Side-Chain Replacements in a Minibinder for a BMC Domain Protein

The target is a BMC domain-containing protein from Chlorobiales, possibly a single domain of a longer chain.

Target sequence: MSALGIVETKGFVGALEAANAMLKAGNVELVSKEAIGGGYVAVVVKGEQPAVKHAVEAGAIAAQRAGELISAHMLENPHEHLYRLLSKV

The binder is an 88-residue miniprotein.

Starting design: LKKKIKFLTITITPDDDDDDDDTLKITIQVGDEIITANVKKNDDDLEDALEKLFSKLDGNVFVVVYIKSDDPEILLRAYIIANKLLRQ

The predicted pose of the binder on its target:
């Protein structure tokens, strides 16, 4: 069962810390890092649901320590088009 | 850590198997607490239900919102609503 994990931070440093923690905590793939303006950044990962859950938890903890954690979400079995909308190569 | 991090699971399923029903069943789980509500399929009713449920959350807890739905439109709408309501 696949899932997306989304961690949003205010500040690039918080986003880097979140991404690093997410990749270390679970067997997940970094899908995108979206700079939204005003200093907000969303880090998106994908993988199997248990791996994404561990990753998002670790990423949220890291974002809280390093900067300002804004939001965190998990989406189970997102439609293929959602992956394309969140993924910018 | 400023806040304790918890997972809040939202499962949204059709309420009725008959077909053409415009009602959804929302099940929310935080820890051992499970709450179920029925709402109509429209953005205002879904947002109102989620807002009520989120207003009960402890302000000292940061929630990771885990959304489950087999309908991709509902999944996206629920994500947008949750992000809007809980975003700092």
């Amino acid at each position: 069962m696949s899932a997306l994990g989304i961690v949003e931070t205010k500040g690039f440093v918080g986003a880097l810390e979140a991404a690093n923690a997410m990749l270390k905590a679970g067997n997940v793939e970094l899908v995108s890092k979206e700079a939204i303006g005003g200093g907000y950044v969303a880090v998106v990962v994908k993988g199997e649901q248990p791996a994404v859950k561990h990753a998002v938890e670790a990423g949220a903890i890291a974002a809280q320590r390093a900067g300002e954690l804004i939001s965190a979400h998990m989406l189970e079995n997102p439609h293929e088009h959602l992956y394309r909308l969140l993924s910018k190569v | 850590l400023k806040k304790k991090i918890k997972f809040l699971t939202i499962t949204i399923t059709p309420d009725d198997d008959d077909d053409d029903d415009d009602t959804l069943k929302i099940t929310i789980q935080v820890g051992d607490e499970i709450i179920t509500a029925n709402v109509k399929k429209n953005d205002d009713d879904l947002e109102d239900a989620l807002e009520k449920l989120f207003s009960k959350l402890d302000g000292n807890v940061f929630v990771v919102v885990y959304i489950k739905s087999d309908d991709p439109e509902i999944l996206l709408r629920a994500y947008i609503i949750a992000n809007k309501l809980l975003r700092q």

The site on the target comprises an exposed strand running from Ile70 to Glu76, a neighboring helix bearing Val56, Glu57, Ala60 and Ile61, and the C-terminal segment. The binder's fourth strand pairs with the exposed strand, its first strand lies against the helix, and its second helix covers target His73 and Leu75 and reaches Leu82.

All structures and binding outcomes here are predicted by a computational model, not measured. Each trial makes replacements in the binder and is compared with the reference, the best design up to that point.

1. The replacements V63G, L76N and R87M are together strongly disfavored by the calculation. In the reference, binder Val63 only grazes target Ala72, Leu76 rests against target Leu82, and Arg87 forms a salt bridge with target Glu8. The variant cannot be placed reliably on the target. A more flexible strand, a weakened nonpolar contact and a missing charge are all plausible causes.

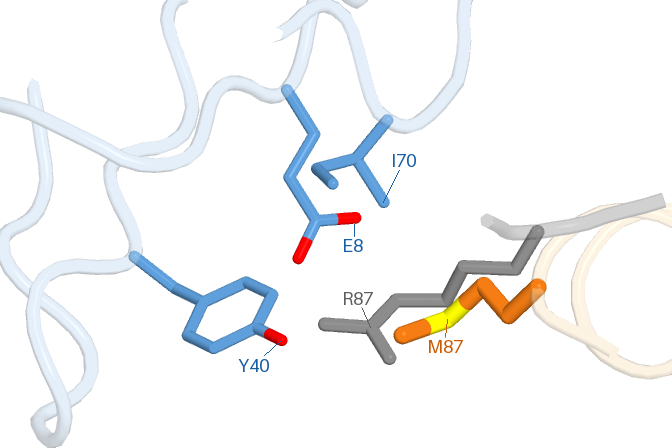
R87M near target Glu8, Tyr40 and Ile70, with the old side chain in gray, the new one in orange and target residues in blue. Throughout, dashed lines are the polar contacts of just the one model drawn; some don't hold up in repeat predictions, and the text doesn't count them.

2. With V64I and N83R, predicted affinity is higher. Ile64, on the binder's pairing strand, keeps valine's contacts with target Val56, Ala72 and His73 and adds Glu57, suggesting that the extra carbon fills available space. On the second helix, Asn83 hardly reached the target, whereas Arg83 lies against its His73 and Val89. Either change could account for the gain, and both enter the reference.

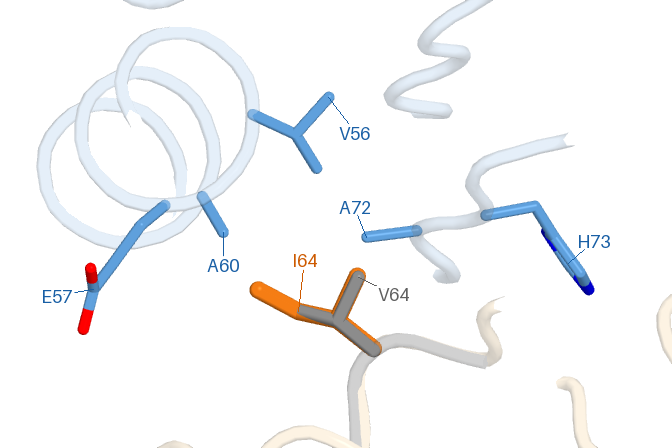
V64I with target Val56, Glu57, Ala60, Ala72 and His73.

3. I5F is predicted to bind worse. In the binder's first strand, phenylalanine retains isoleucine's contacts with target Ala60 and Ile61 and also reaches Leu69. However, binder Lys2 loses touch with target Gln64 and Arg65, and the backbone of Lys3 no longer hydrogen-bonds to that glutamine. The larger ring may displace the binder's N-terminus. Ile5 stays.

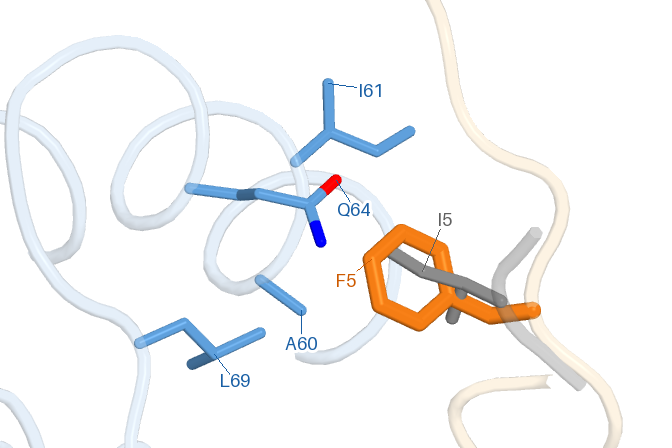
I5F with target Ala60, Ile61, Gln64 and Leu69.

4. When F62Y is combined with Y66Q, the modelled interface deteriorates. Binder Phe62 lies along target Leu69 through Ala72; tyrosine hydrogen-bonds to the backbone there but keeps close packing only with Leu69. Further along the binder strand, Gln66 preserves Tyr66's hydrogen bond to target Glu76 but loses Gln49. The new polar contacts apparently do not repay what is lost, and neither replacement is kept.

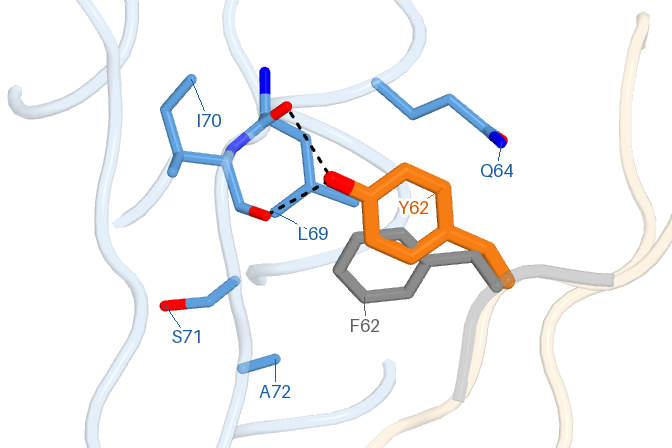
F62Y with target Gln64, Leu69, Ile70, Ser71 and Ala72.

5. L75I leaves predicted affinity essentially unchanged. The isoleucine, on the binder's second helix, still touches target Leu75 but no longer Pro78, while binder Arg83 gains a salt bridge with target Glu8. These changes may offset each other. The reference retains leucine.

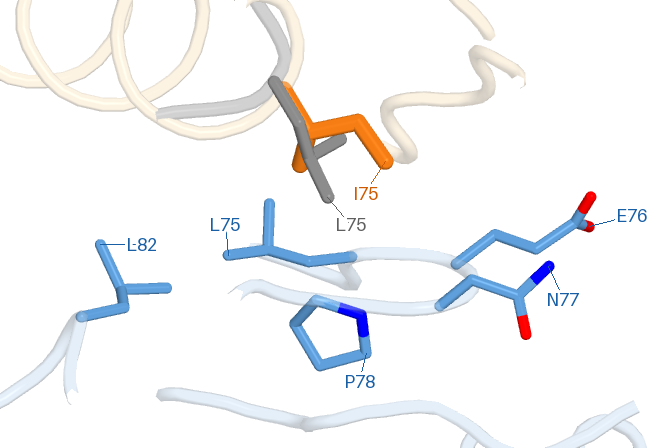
L75I with target Leu75, Glu76, Asn77, Pro78 and Leu82.

6. I67G is expected to reduce affinity sharply. Binder Ile67 makes backbone hydrogen bonds with target Met74 and Glu76 and lays its side chain against target Leu75. Gly67 loses all of this and merely brushes Glu76. Although glycine has the same backbone bonding groups, its flexibility and lack of a side chain probably let the strand fray. The replacement is dropped.

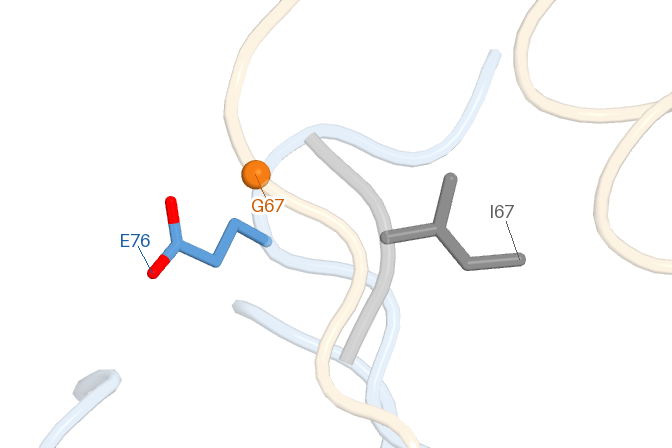
I67G near target Glu76, with the old binder superimposed on the new pose.

7. The calculation disfavors L75Q with A82L. Binder Gln75 still touches target Leu75 and hydrogen-bonds to the backbone of Glu76, but gives up leucine's contact with Pro78. At binder position 82, leucine engages target His73 no more than alanine did. A polar amide may suit the nonpolar patch poorly, though the two effects cannot be separated. Neither is retained.

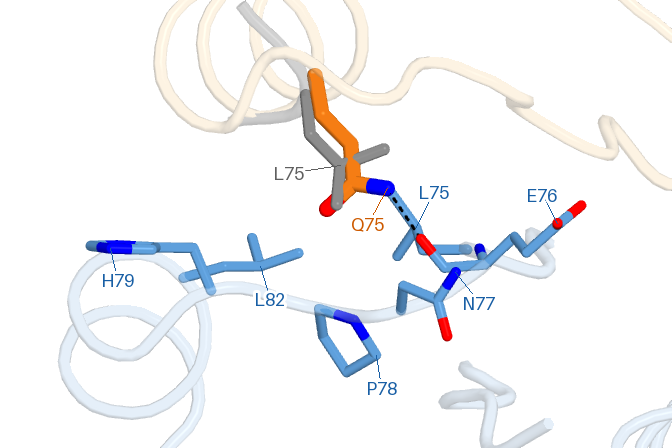
L75Q with target Leu75, Glu76, Pro78, His79 and Leu82.

8. K2P, I35L and Y66R together are predicted to bind much better. Binder Lys2 sat near the like-charged target Arg65; proline removes that charge while still touching target Gln64. Arg66 gives up tyrosine's contact with target Gln49, keeps Met74, and pairs with Glu76 through a salt bridge. Binder position 35 makes no lasting target contact before or after. Better charge complementarity is a reasonable explanation, although no replacement is isolated. All three are carried forward.

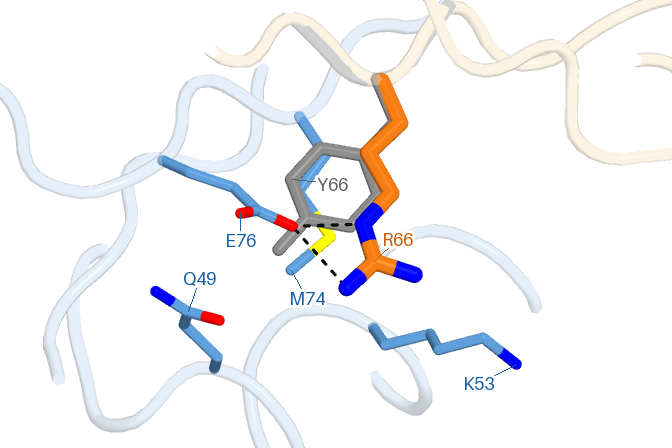
Y66R with target Gln49, Lys53, Met74 and Glu76.

9. For L75I with L86V, predicted affinity is lower. Binder Ile75 again loses target Pro78. Near the end of the same helix, Leu86 rested on target Ser71, which the shorter valine scarcely reaches. Because L75I alone was neutral in an earlier reference, L86V is the likelier cause. Both leucines remain.

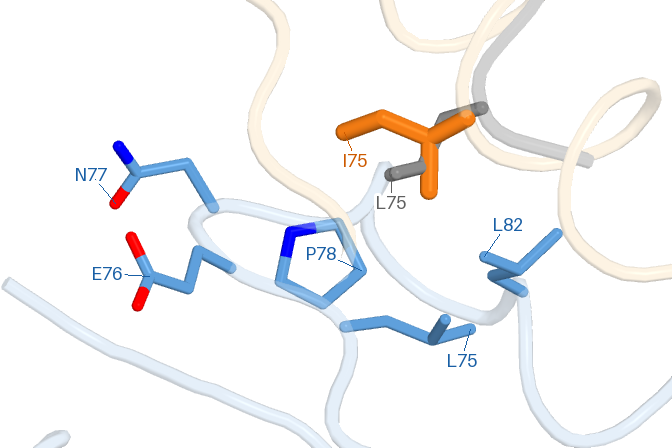
L75I with target Leu75, Glu76, Asn77, Pro78 and Leu82.

10. The pair I67L and I80K is expected to reduce affinity. Binder Leu67 keeps isoleucine's strand pairing and its contact with target Leu75, and Lys80 touches target Val89 as Ile80 did. Binder Arg83 loses its hydrogen bond to the backbone of that valine, but otherwise the contacts explain little. The reference is unchanged.

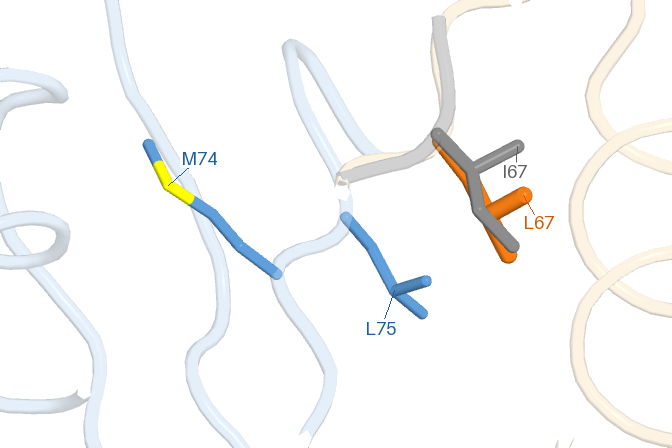
I67L with target Met74 and Leu75.

11. With I64L and P72T, the modelled interface deteriorates markedly. Binder Leu64 keeps target Val56, Glu57 and Ala72 but loses Ala60 and His73. Thr72, in the binder's second helix, meets target His79, which proline only skimmed. Branching at the β-carbon may suit position 64, as both valine and isoleucine have it, but removing the proline could also be costly. Neither change is adopted.

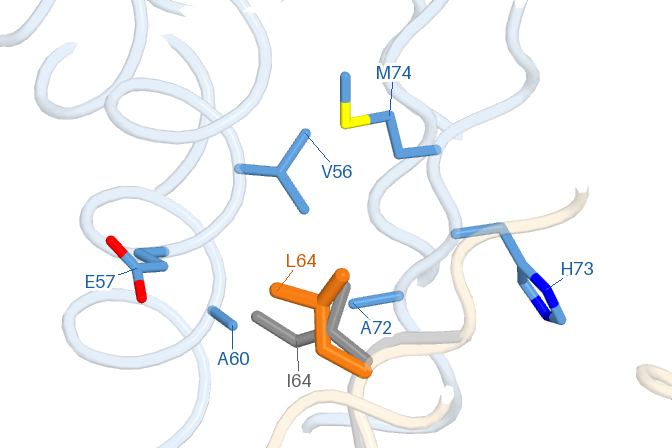
I64L with target Val56, Glu57, Ala60, Ala72, His73 and Met74.

12. P72L with L75D is heavily disfavored by the calculation. The model finds no dependable binding arrangement, so the new contacts are unknown. Binder Pro72 had little contact with the target, whereas Leu75 covered target Leu75 and Pro78. Burying a carboxylate against these nonpolar residues would be expensive, though Leu72 may contribute too. The variant is set aside.

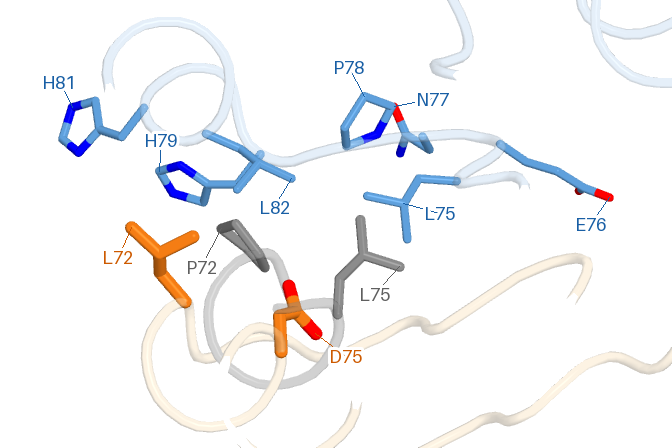
L75D and P72L with target Leu75, Glu76, Pro78, His79, His81 and Leu82.

13. Predicted affinity is far lower with F7W and I67F. In the binder's first strand, Trp7 adds target Val56 and Met74 to phenylalanine's contacts with Lys53 and Glu57. Phe67 preserves the strand pairing and the contact with target Leu75. Meanwhile, binder Ile64 loses target Ala60 and binder Leu86 loses target Ser71, so the larger rings may shift the interface. Both are discarded.

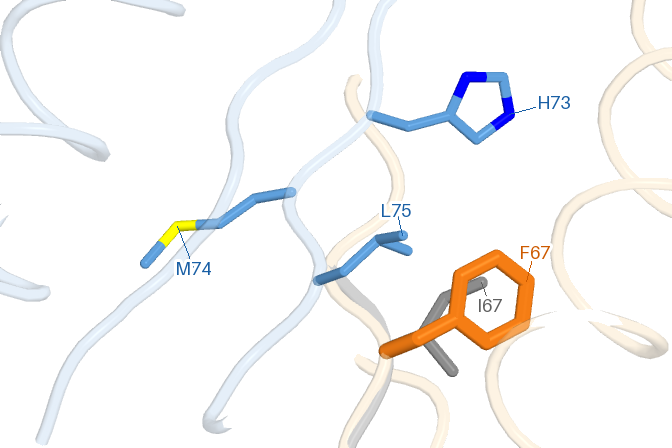
I67F with target His73, Met74 and Leu75.

14. The combination F7W, L76E and L86K is predicted to bind worse. Binder Trp7 again spreads further and now hydrogen-bonds to target Glu57. Binder Glu76 lies against target Leu82 and Leu85, placing a charge where leucine offered a nonpolar surface, while Lys86 keeps the contact with target Ser71. Binder Ile64 and Ile80 lose target His73 and Val89, respectively. The cost cannot be assigned to one replacement, and none is kept.

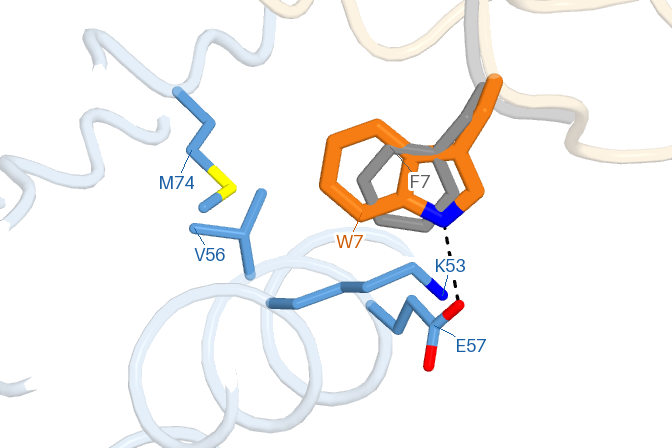
F7W with target Lys53, Val56, Glu57 and Met74.

15. I80W alone is disfavored by the calculation. On the binder's second helix, isoleucine rests against the target's terminal Val89; tryptophan meets Lys88 instead. Binder Arg83 also loses its hydrogen bond to the backbone of target Val89. A compact nonpolar side chain seems to hold this tail better, and Ile80 stays.

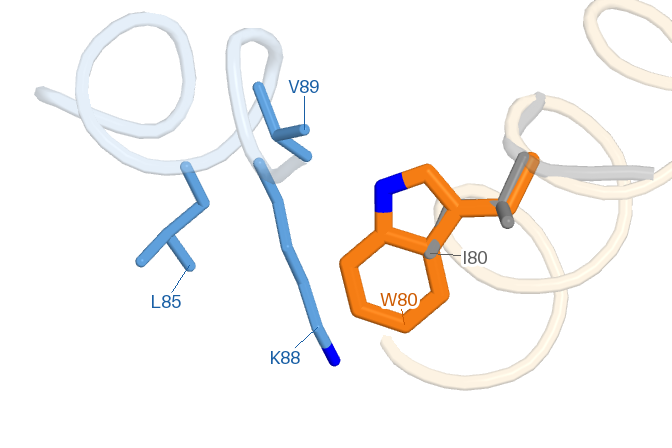
I80W with target Leu85, Lys88 and Val89.

16. L76E by itself lowers predicted affinity. The binder's glutamate keeps leucine's contact with target Leu82, adds Leu85 and hydrogen-bonds to His81. Yet binder Leu75 separates from target Leu75, and binder Ile80 and Arg83 lose interactions with target Val89. One hydrogen bond probably cannot compensate for a charge among leucines and looser packing nearby. Leu76 is retained.

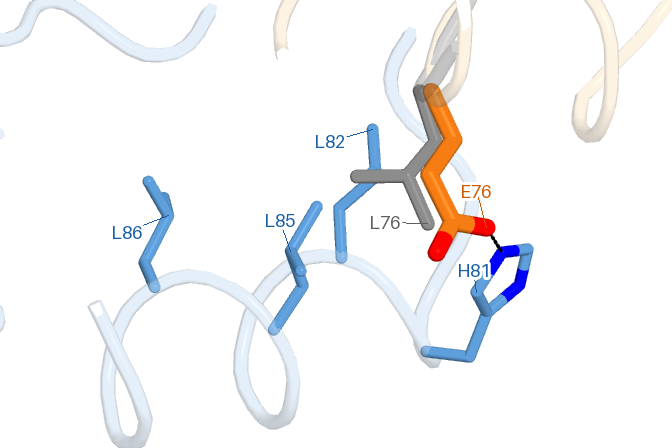
L76E with target His81, Leu82, Leu85 and Leu86.

17. A82T is expected to enhance affinity. Binder Ala82 has only fleeting contact with target His73, whereas threonine hydrogen-bonds to it. Binder Arg83 gives up its own interactions with this histidine, and Tyr79 gains contact with target Ile6. Leucine made no firm contact from this position in trial 7, suggesting that a well-placed hydroxyl matters more than size. Thr82 joins the reference.

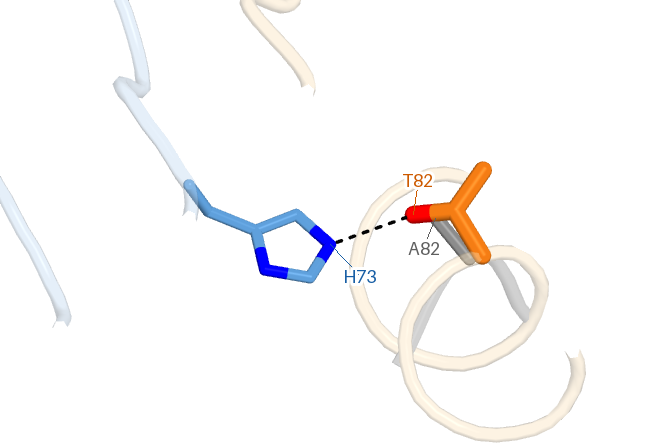
A82T with target His73.

18. I64W, S69H and L86W together are predicted to bind much worse, and the complex cannot be modelled with confidence. Binder Ile64 sits between the target's helix and exposed strand, Leu86 lies on target Ser71, and Ser69 has no persistent target contact. Crowding by tryptophan, particularly at position 64, is a plausible but untested cause. The reference stands.

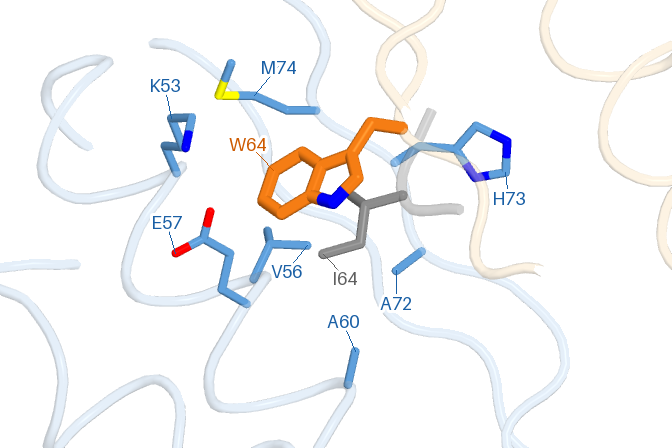
I64W with target Lys53, Val56, Glu57, Ala60, Ala72, His73 and Met74.

The best design is that of trial 17, which carries K2P, I35L, V64I, Y66R, A82T and N83R. Its interface is modelled with confidence, and its predicted affinity is much higher than that of the starting design.

Final design: LPKKIKFLTITITPDDDDDDDDTLKITIQVGDEILTANVKKNDDDLEDALEKLFSKLDGNVFVIVRIKSDDPEILLRAYIITRKLLRQ

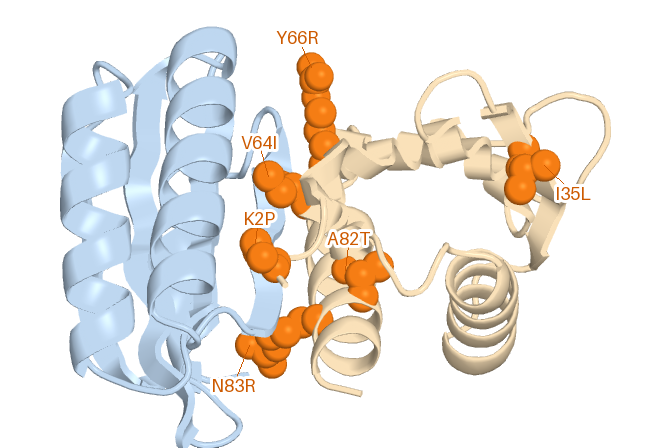
The final complex, with the target in pale blue, the binder in pale orange and side chains that differ from the start as orange spheres.

Against this target, the predictions favor a binder strand whose Val65 and Ile67 pair through the backbone with target Ala72, Met74 and Glu76. The preferred side chains along it are phenylalanine at 62 and β-branched isoleucine at 64 and 67, with Ile5 and Phe7 covering the adjacent target helix. On the binder's second helix, aliphatic residues at 75, 76, 80 and 86 are favored, with Tyr79 over target Ile6, His73 and Leu75.

The favored polar groups have specific partners: binder Thr82 with target His73, Arg66 with target Glu76, Arg83 with the backbone of target Val89, and Arg87 with target Glu8. An uncharged position 2 near target Arg65 also accompanies higher predicted affinity. Of these, only Thr82 was tested alone.

The calculations argue against glycine in the pairing strand, acidic residues facing the target's leucines, and larger aromatic rings at positions 5, 7, 64, 67 and 80. The evidence is firmest for I5F, I67G, L76E and I80W, each tried singly. An added contact or hydrogen bond often comes with losses elsewhere, so a replacement should be judged across the whole modelled interface.